# Reading a nanobody interface with small nuclear ribonucleoprotein E

Small nuclear ribonucleoprotein E, here from a green plant, is one of the ring-forming Sm proteins of the spliceosome. The site considered here spans a helix, neighbouring strands and their loops, and mixes hydrophobic side chains with polar and charged ones.

Target sequence: MASTKVQRIMTQPINLIFRFLQSKAIIQIWLFEQKDLRIEGRIIGFDEYMNLVLDDAEEVSVKKNSRKSLGRILLKGDNITLMMNTGK

Starting nanobody: EVQLVESGGGLVQPGGSLTLSCAASGFTFSSKFMAWYRQAPGKKRELVAFIFSSGITGYMDSVKGRFTISRDNAKNSVYLQMNSLRAEDTAVYYCAALIPGAYNLSWGQGTLVTVSS

All structures and outcomes are computed, with each replacement judged from a predicted interface and never measured. Numbering runs sequentially along each chain, without an antibody scheme. Each mutant is made from the baseline, the best design so far, and compared with it.

## N104R

Problem: Asn104 in the binder's CDR3 lightly brushes target Val53 and Arg72. What does arginine do here?

Solution: The mutant is a poorer predicted binder, and the baseline stays. It has no reliable pose, so repulsion from target Arg72 is only a possible explanation.

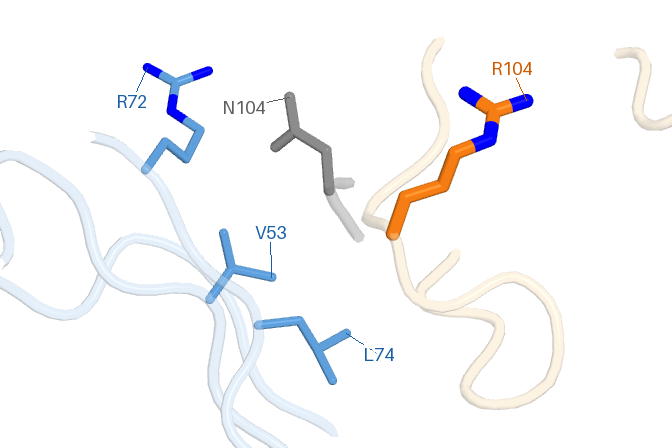
N104R near target Val53, Arg72 and Leu74, with the old side chain gray, the new one orange and target residues blue. Only one of the repeated predictions is pictured each time, with dashes for its possible hydrogen bonds; only those that persist from model to model count as bonds in the text.

## G58A

Problem: Gly58 in CDR2 grazes target Phe18. How does adding a methyl group affect the design?

Solution: Alanine makes a poorer predicted binder and is dropped. The complex cannot be modelled with confidence; the position may need glycine's small size or backbone freedom.

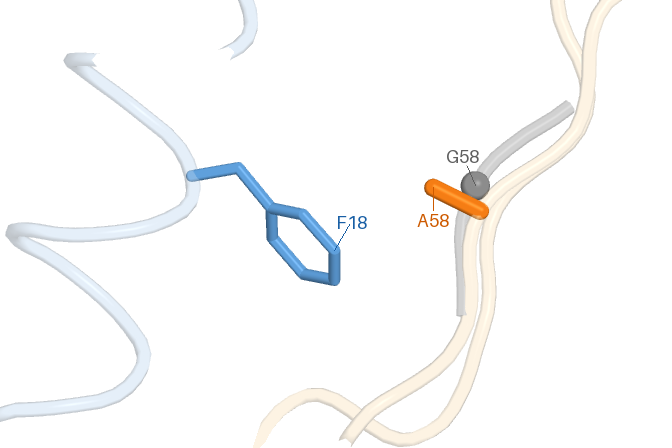
G58A beside target Phe18.

## I56N

Problem: Ile56 in CDR2 rests against target Gln7. What follows from a polar replacement?

Solution: Predicted binding is about the same, and the baseline keeps isoleucine. Asn56 holds no consistent target contact, suggesting that the contact with Gln7 contributes little.

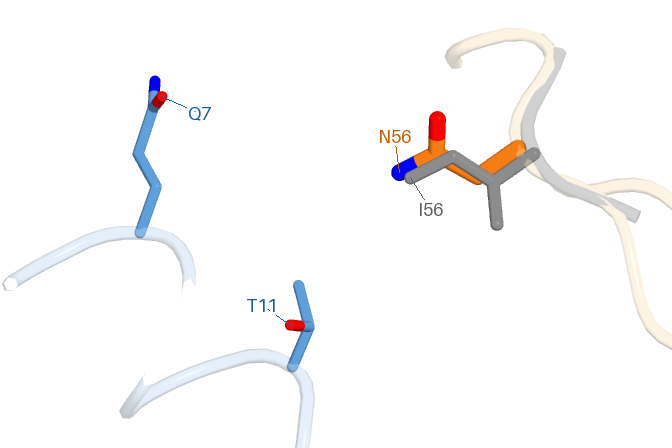
I56N with target Gln7 and Thr11.

## S54M

Problem: Ser54 in CDR2 just reaches target Glu48. Does a longer, hydrophobic side chain matter?

Solution: The mutant is a comparable predicted binder, so serine stays. Methionine makes the same marginal contact, and its extra length apparently goes unused.

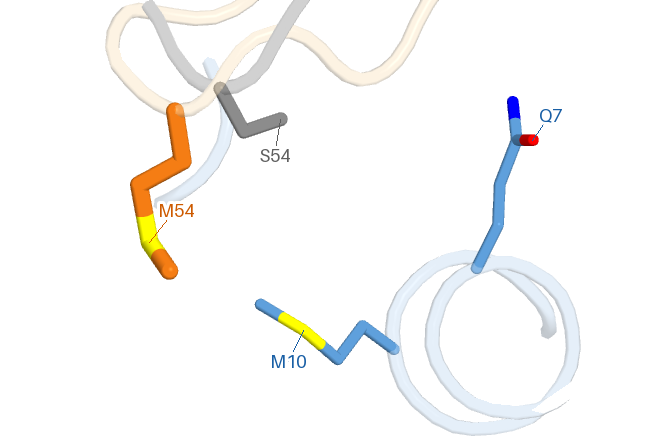
S54M with target Gln7 and Met10.

## G58Y

Problem: Binder Gly58, at the edge of target Phe18, now becomes tyrosine. How does an aromatic ring fare?

Solution: This is a poorer predicted binder, with no dependable pose, and glycine remains. Since both alanine and tyrosine set the design back, there may be little tolerance for any side chain here.

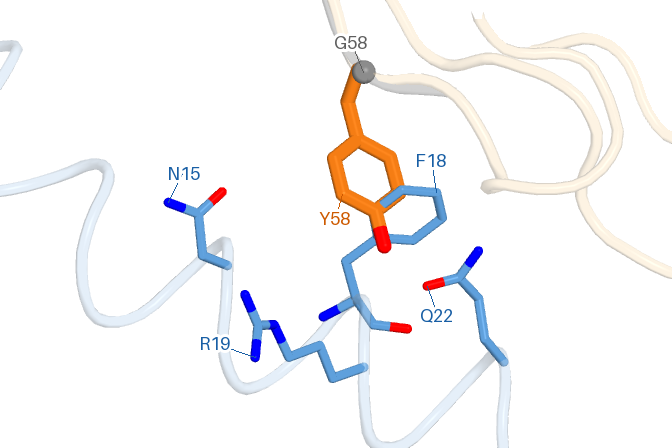
G58Y overlaid on the baseline pose, with target Asn15, Phe18, Arg19 and Gln22.

## S31Y

Problem: Ser31 in CDR1 makes glancing contact with target Tyr49. What happens when it too becomes tyrosine?

Solution: The result is a poorer predicted binder and is set aside. Its placement is uncertain, so contacts cannot supply a reason.

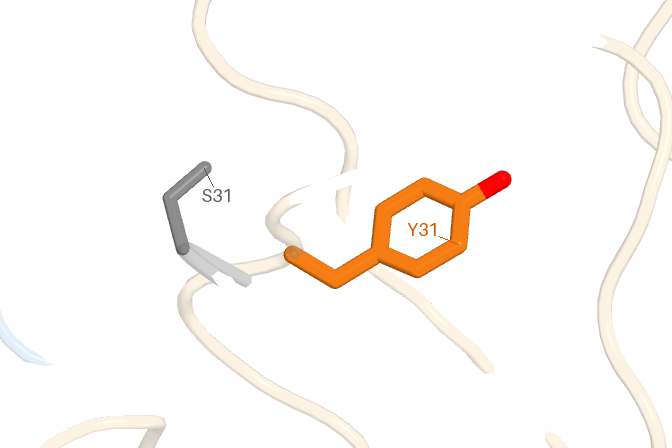
S31Y overlaid on the baseline pose, with no target residue near enough to draw.

## G101E

Problem: Gly101 in CDR3 has no stable contact with the target. What is the effect of glutamate?

Solution: The mutant is a far better predicted binder and becomes the baseline. Glu101 also lacks stable target contacts, but its neighbours change theirs. Binder Pro100 now packs against target Asn51 and Lys76, and binder Tyr103 against target Leu74. Meanwhile, binder Leu98 loses target Asn51 and binder Leu105 loses target Gly45. Replacing a flexible glycine may settle the loop into a more suitable shape.

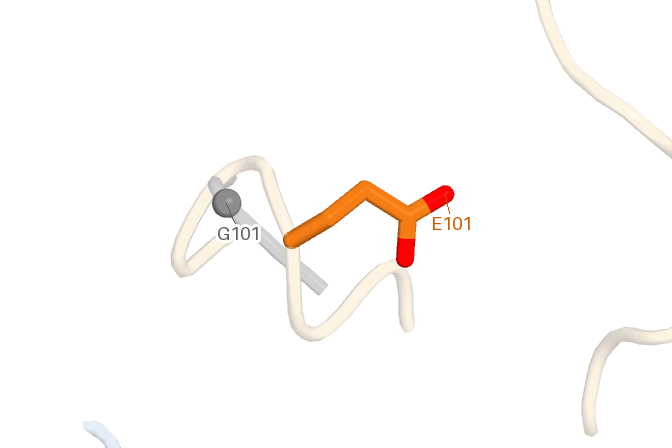
G101E, with no target residue near enough to draw.

## P100W

Problem: Pro100 in CDR3 lies against target Asn51 and Lys76. How does tryptophan compare?

Solution: It gives a far poorer predicted binder, so proline stays. Trp100 keeps both contacts and adds target Leu74, but binder Leu98, Tyr103 and Leu105 lose target Val53, Lys76 and Ile44, respectively. The added bulk, or the loss of proline's rigidity, probably distorts the loop.

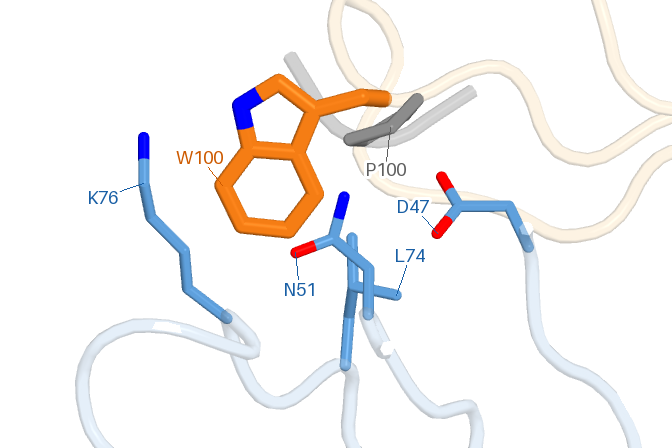
P100W among target Asp47, Asn51, Leu74 and Lys76.

## K32N

Problem: Lys32 in CDR1 makes no lasting target contact. What does a shorter, neutral asparagine do?

Solution: The mutant is a far poorer predicted binder, and lysine is retained. Asn32 has no lasting contact either, yet binder Leu98 loses target Leu74 and binder Pro100 loses target Lys76. The lysine may therefore support CDR3 from within the nanobody.

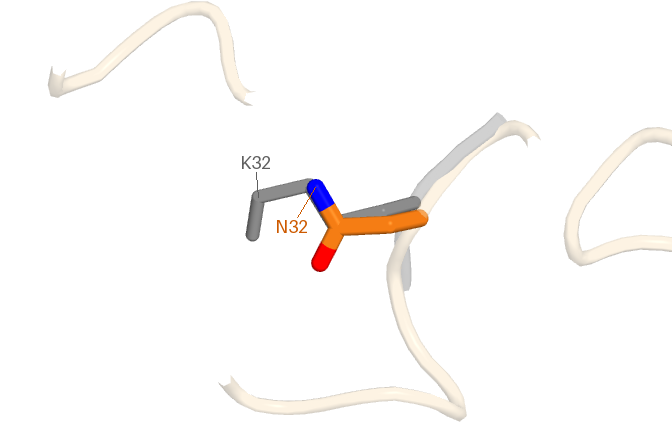
K32N, with no target residue within drawing range.

## S53D

Problem: Ser53 in CDR2 hydrogen-bonds to target Glu48 through both backbone and side chain. What happens with aspartate?

Solution: A poorer predicted binder results, leaving the baseline unchanged. Asp53 gains a hydrogen bond to target Tyr49 but loses those to Glu48 and puts a negative charge beside it. The lost bonds and repulsion likely outweigh the gain.

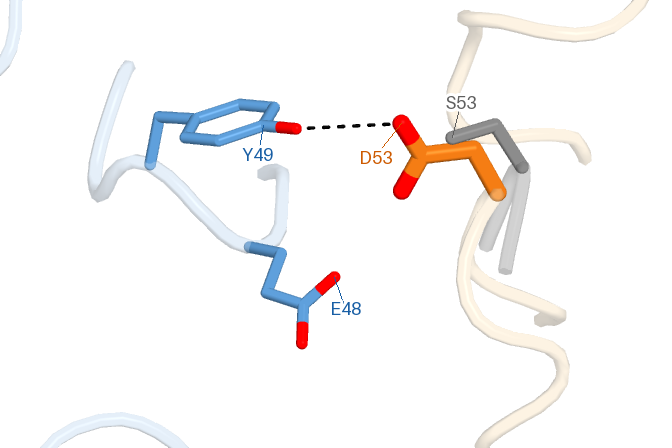
S53D beside target Glu48 and Tyr49.

## Y59V

Problem: Tyr59 in CDR2 skims target Phe18 and Gln22. How does the smaller valine fare?

Solution: Predicted binding hardly changes, and tyrosine stays. Val59 still brushes target Phe18, while binder Leu105 loses target Ile44. Neither the ring nor that contact seems essential.

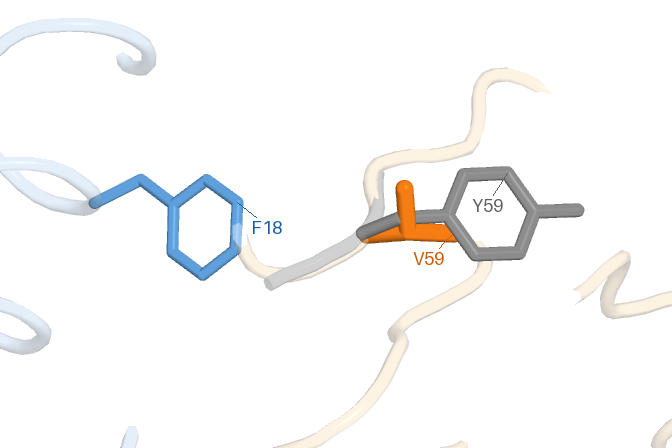
Y59V near target Phe18.

## F52N

Problem: Phe52 in CDR2 nestles against target Ile14, Phe46, Asp47 and Glu48. What comes of replacing it with asparagine?

Solution: The mutant is a poorer predicted binder and is not kept. Of those four partners, Asn52 retains only Glu48. A salt bridge appears between binder Lys44 and target Asp56, but apparently cannot make up for the lost hydrophobic packing.

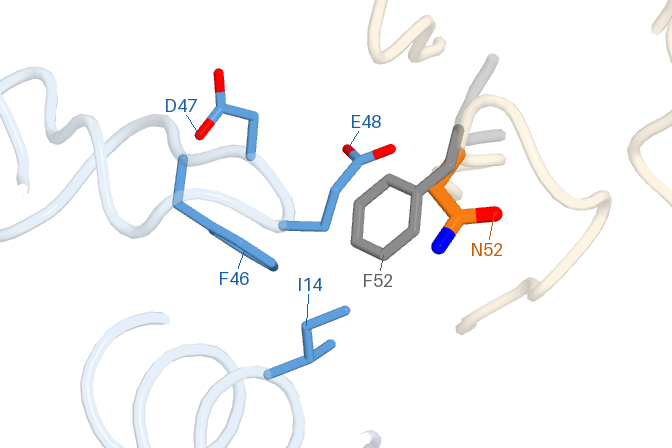
F52N with target Ile14, Phe46, Asp47 and Glu48.

## Y103I

Problem: Tyr103 in CDR3 leans on target Leu74 and Lys76. What does a branched aliphatic side chain do there?

Solution: Isoleucine yields a poorer predicted binder, so tyrosine remains. Ile103 only grazes target Leu74, binder Pro100 loses target Lys76, and binder Leu105 loses target Ile44. Tyrosine's reach and broad ring probably help seat the loop.

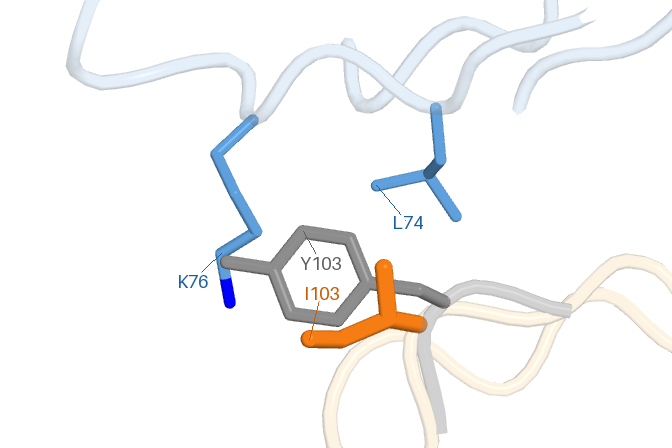
Y103I beside target Leu74 and Lys76.

## N104R with Glu101 present

Problem: In the current baseline, binder Asn104 lightly touches target Leu74. How does arginine fare in this setting?

Solution: This time the mutant is a better predicted binder, and N104R joins G101E in the baseline. Arg104 still only brushes target Leu74, and binder Leu105 loses target Ile44, so contacts do not explain the gain. The two N104R mutants differ only at position 101, where glutamate may offset arginine's charge or shift it away from target Arg72.

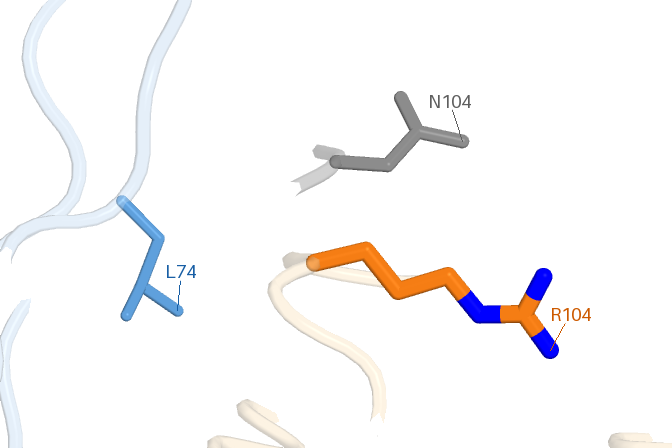
N104R near target Leu74.

## F33M

Problem: Phe33 in CDR1 sits against target Phe46 and Asp47. What follows when its ring gives way to methionine?

Solution: The replacement makes a better predicted binder and is carried forward. Met33 keeps both contacts, while in the binder's framework Met60 gains target Leu21 and Leu47 loses target Phe18. A flexible hydrophobic chain may let the nanobody settle differently against the helix.

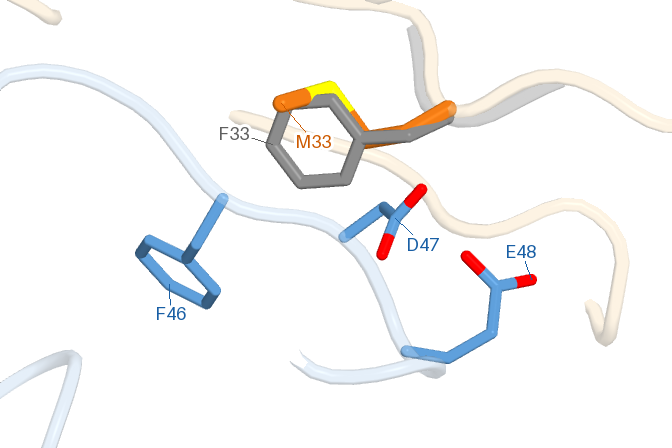
F33M with target Phe46, Asp47 and Glu48.

## F52Y

Problem: Binder Phe52 still contacts target Ile14, Phe46, Asp47 and Glu48. What difference does one hydroxyl make?

Solution: The mutant is a far poorer predicted binder, and phenylalanine stays. Tyr52 keeps all four partners, but binder Met60 loses target Phe18, Leu21 and Gln22, while binder Leu47 gains target Phe18 and Phe46. Accommodating the hydroxyl may shift the nanobody on the helix. Together with F52N, this suggests a need for a large, fully nonpolar side chain.

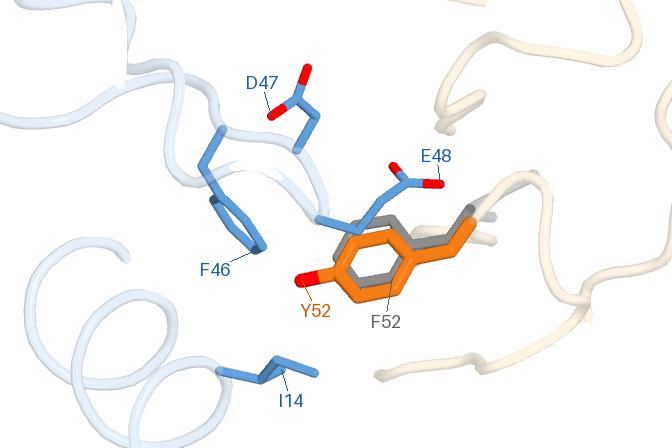
F52Y among target Ile14, Phe46, Asp47 and Glu48.

## G101E, N104R and F33M together

The best design carries these three replacements. It is a far better predicted binder than the start, and its interface is modelled with confidence.

Final nanobody: EVQLVESGGGLVQPGGSLTLSCAASGFTFSSKMMAWYRQAPGKKRELVAFIFSSGITGYMDSVKGRFTISRDNAKNSVYLQMNSLRAEDTAVYYCAALIPEAYRLSWGQGTLVTVSS

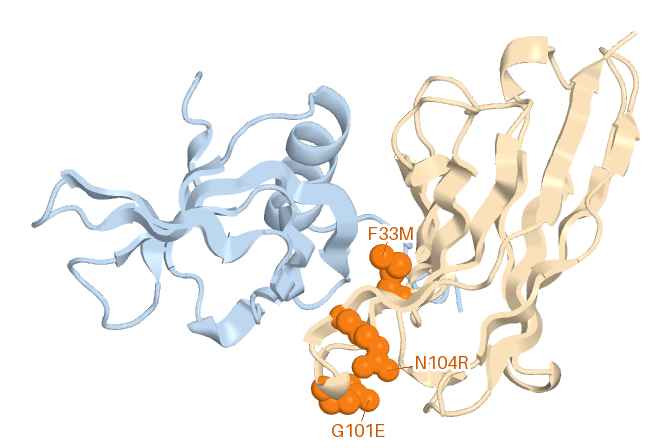
The whole final complex, with the target pale blue, the binder pale orange and the side chains from F33M, G101E and N104R as orange spheres.

## What this target wants from a binder

The predictions favor hydrophobic packing around target Phe46, supplied by binder Met33, Phe50, Phe52 and Leu98. Methionine is preferred over phenylalanine at position 33, while position 52 does best with phenylalanine. Binder Leu47, Phe50 and Met60 cover the target helix. Hydrogen bonds run from binder Tyr37 to the backbone of target Ile44, and from the small, neutral binder Ser53 to target Glu48.

In CDR3, the predictions favor rigid Pro100 and aromatic Tyr103 against target Lys76, glutamate at 101, and arginine at 104 once that glutamate is present. Binder Lys32, like Glu101, matters without steadily touching the target. Positions 54, 56 and 59 tolerate the replacements tried.

The modelled outcomes argue against a side chain at binder position 58, tyrosine at 31, tryptophan at 100, isoleucine at 103, a polar group at 52, or a negative charge at 53 beside target Glu48.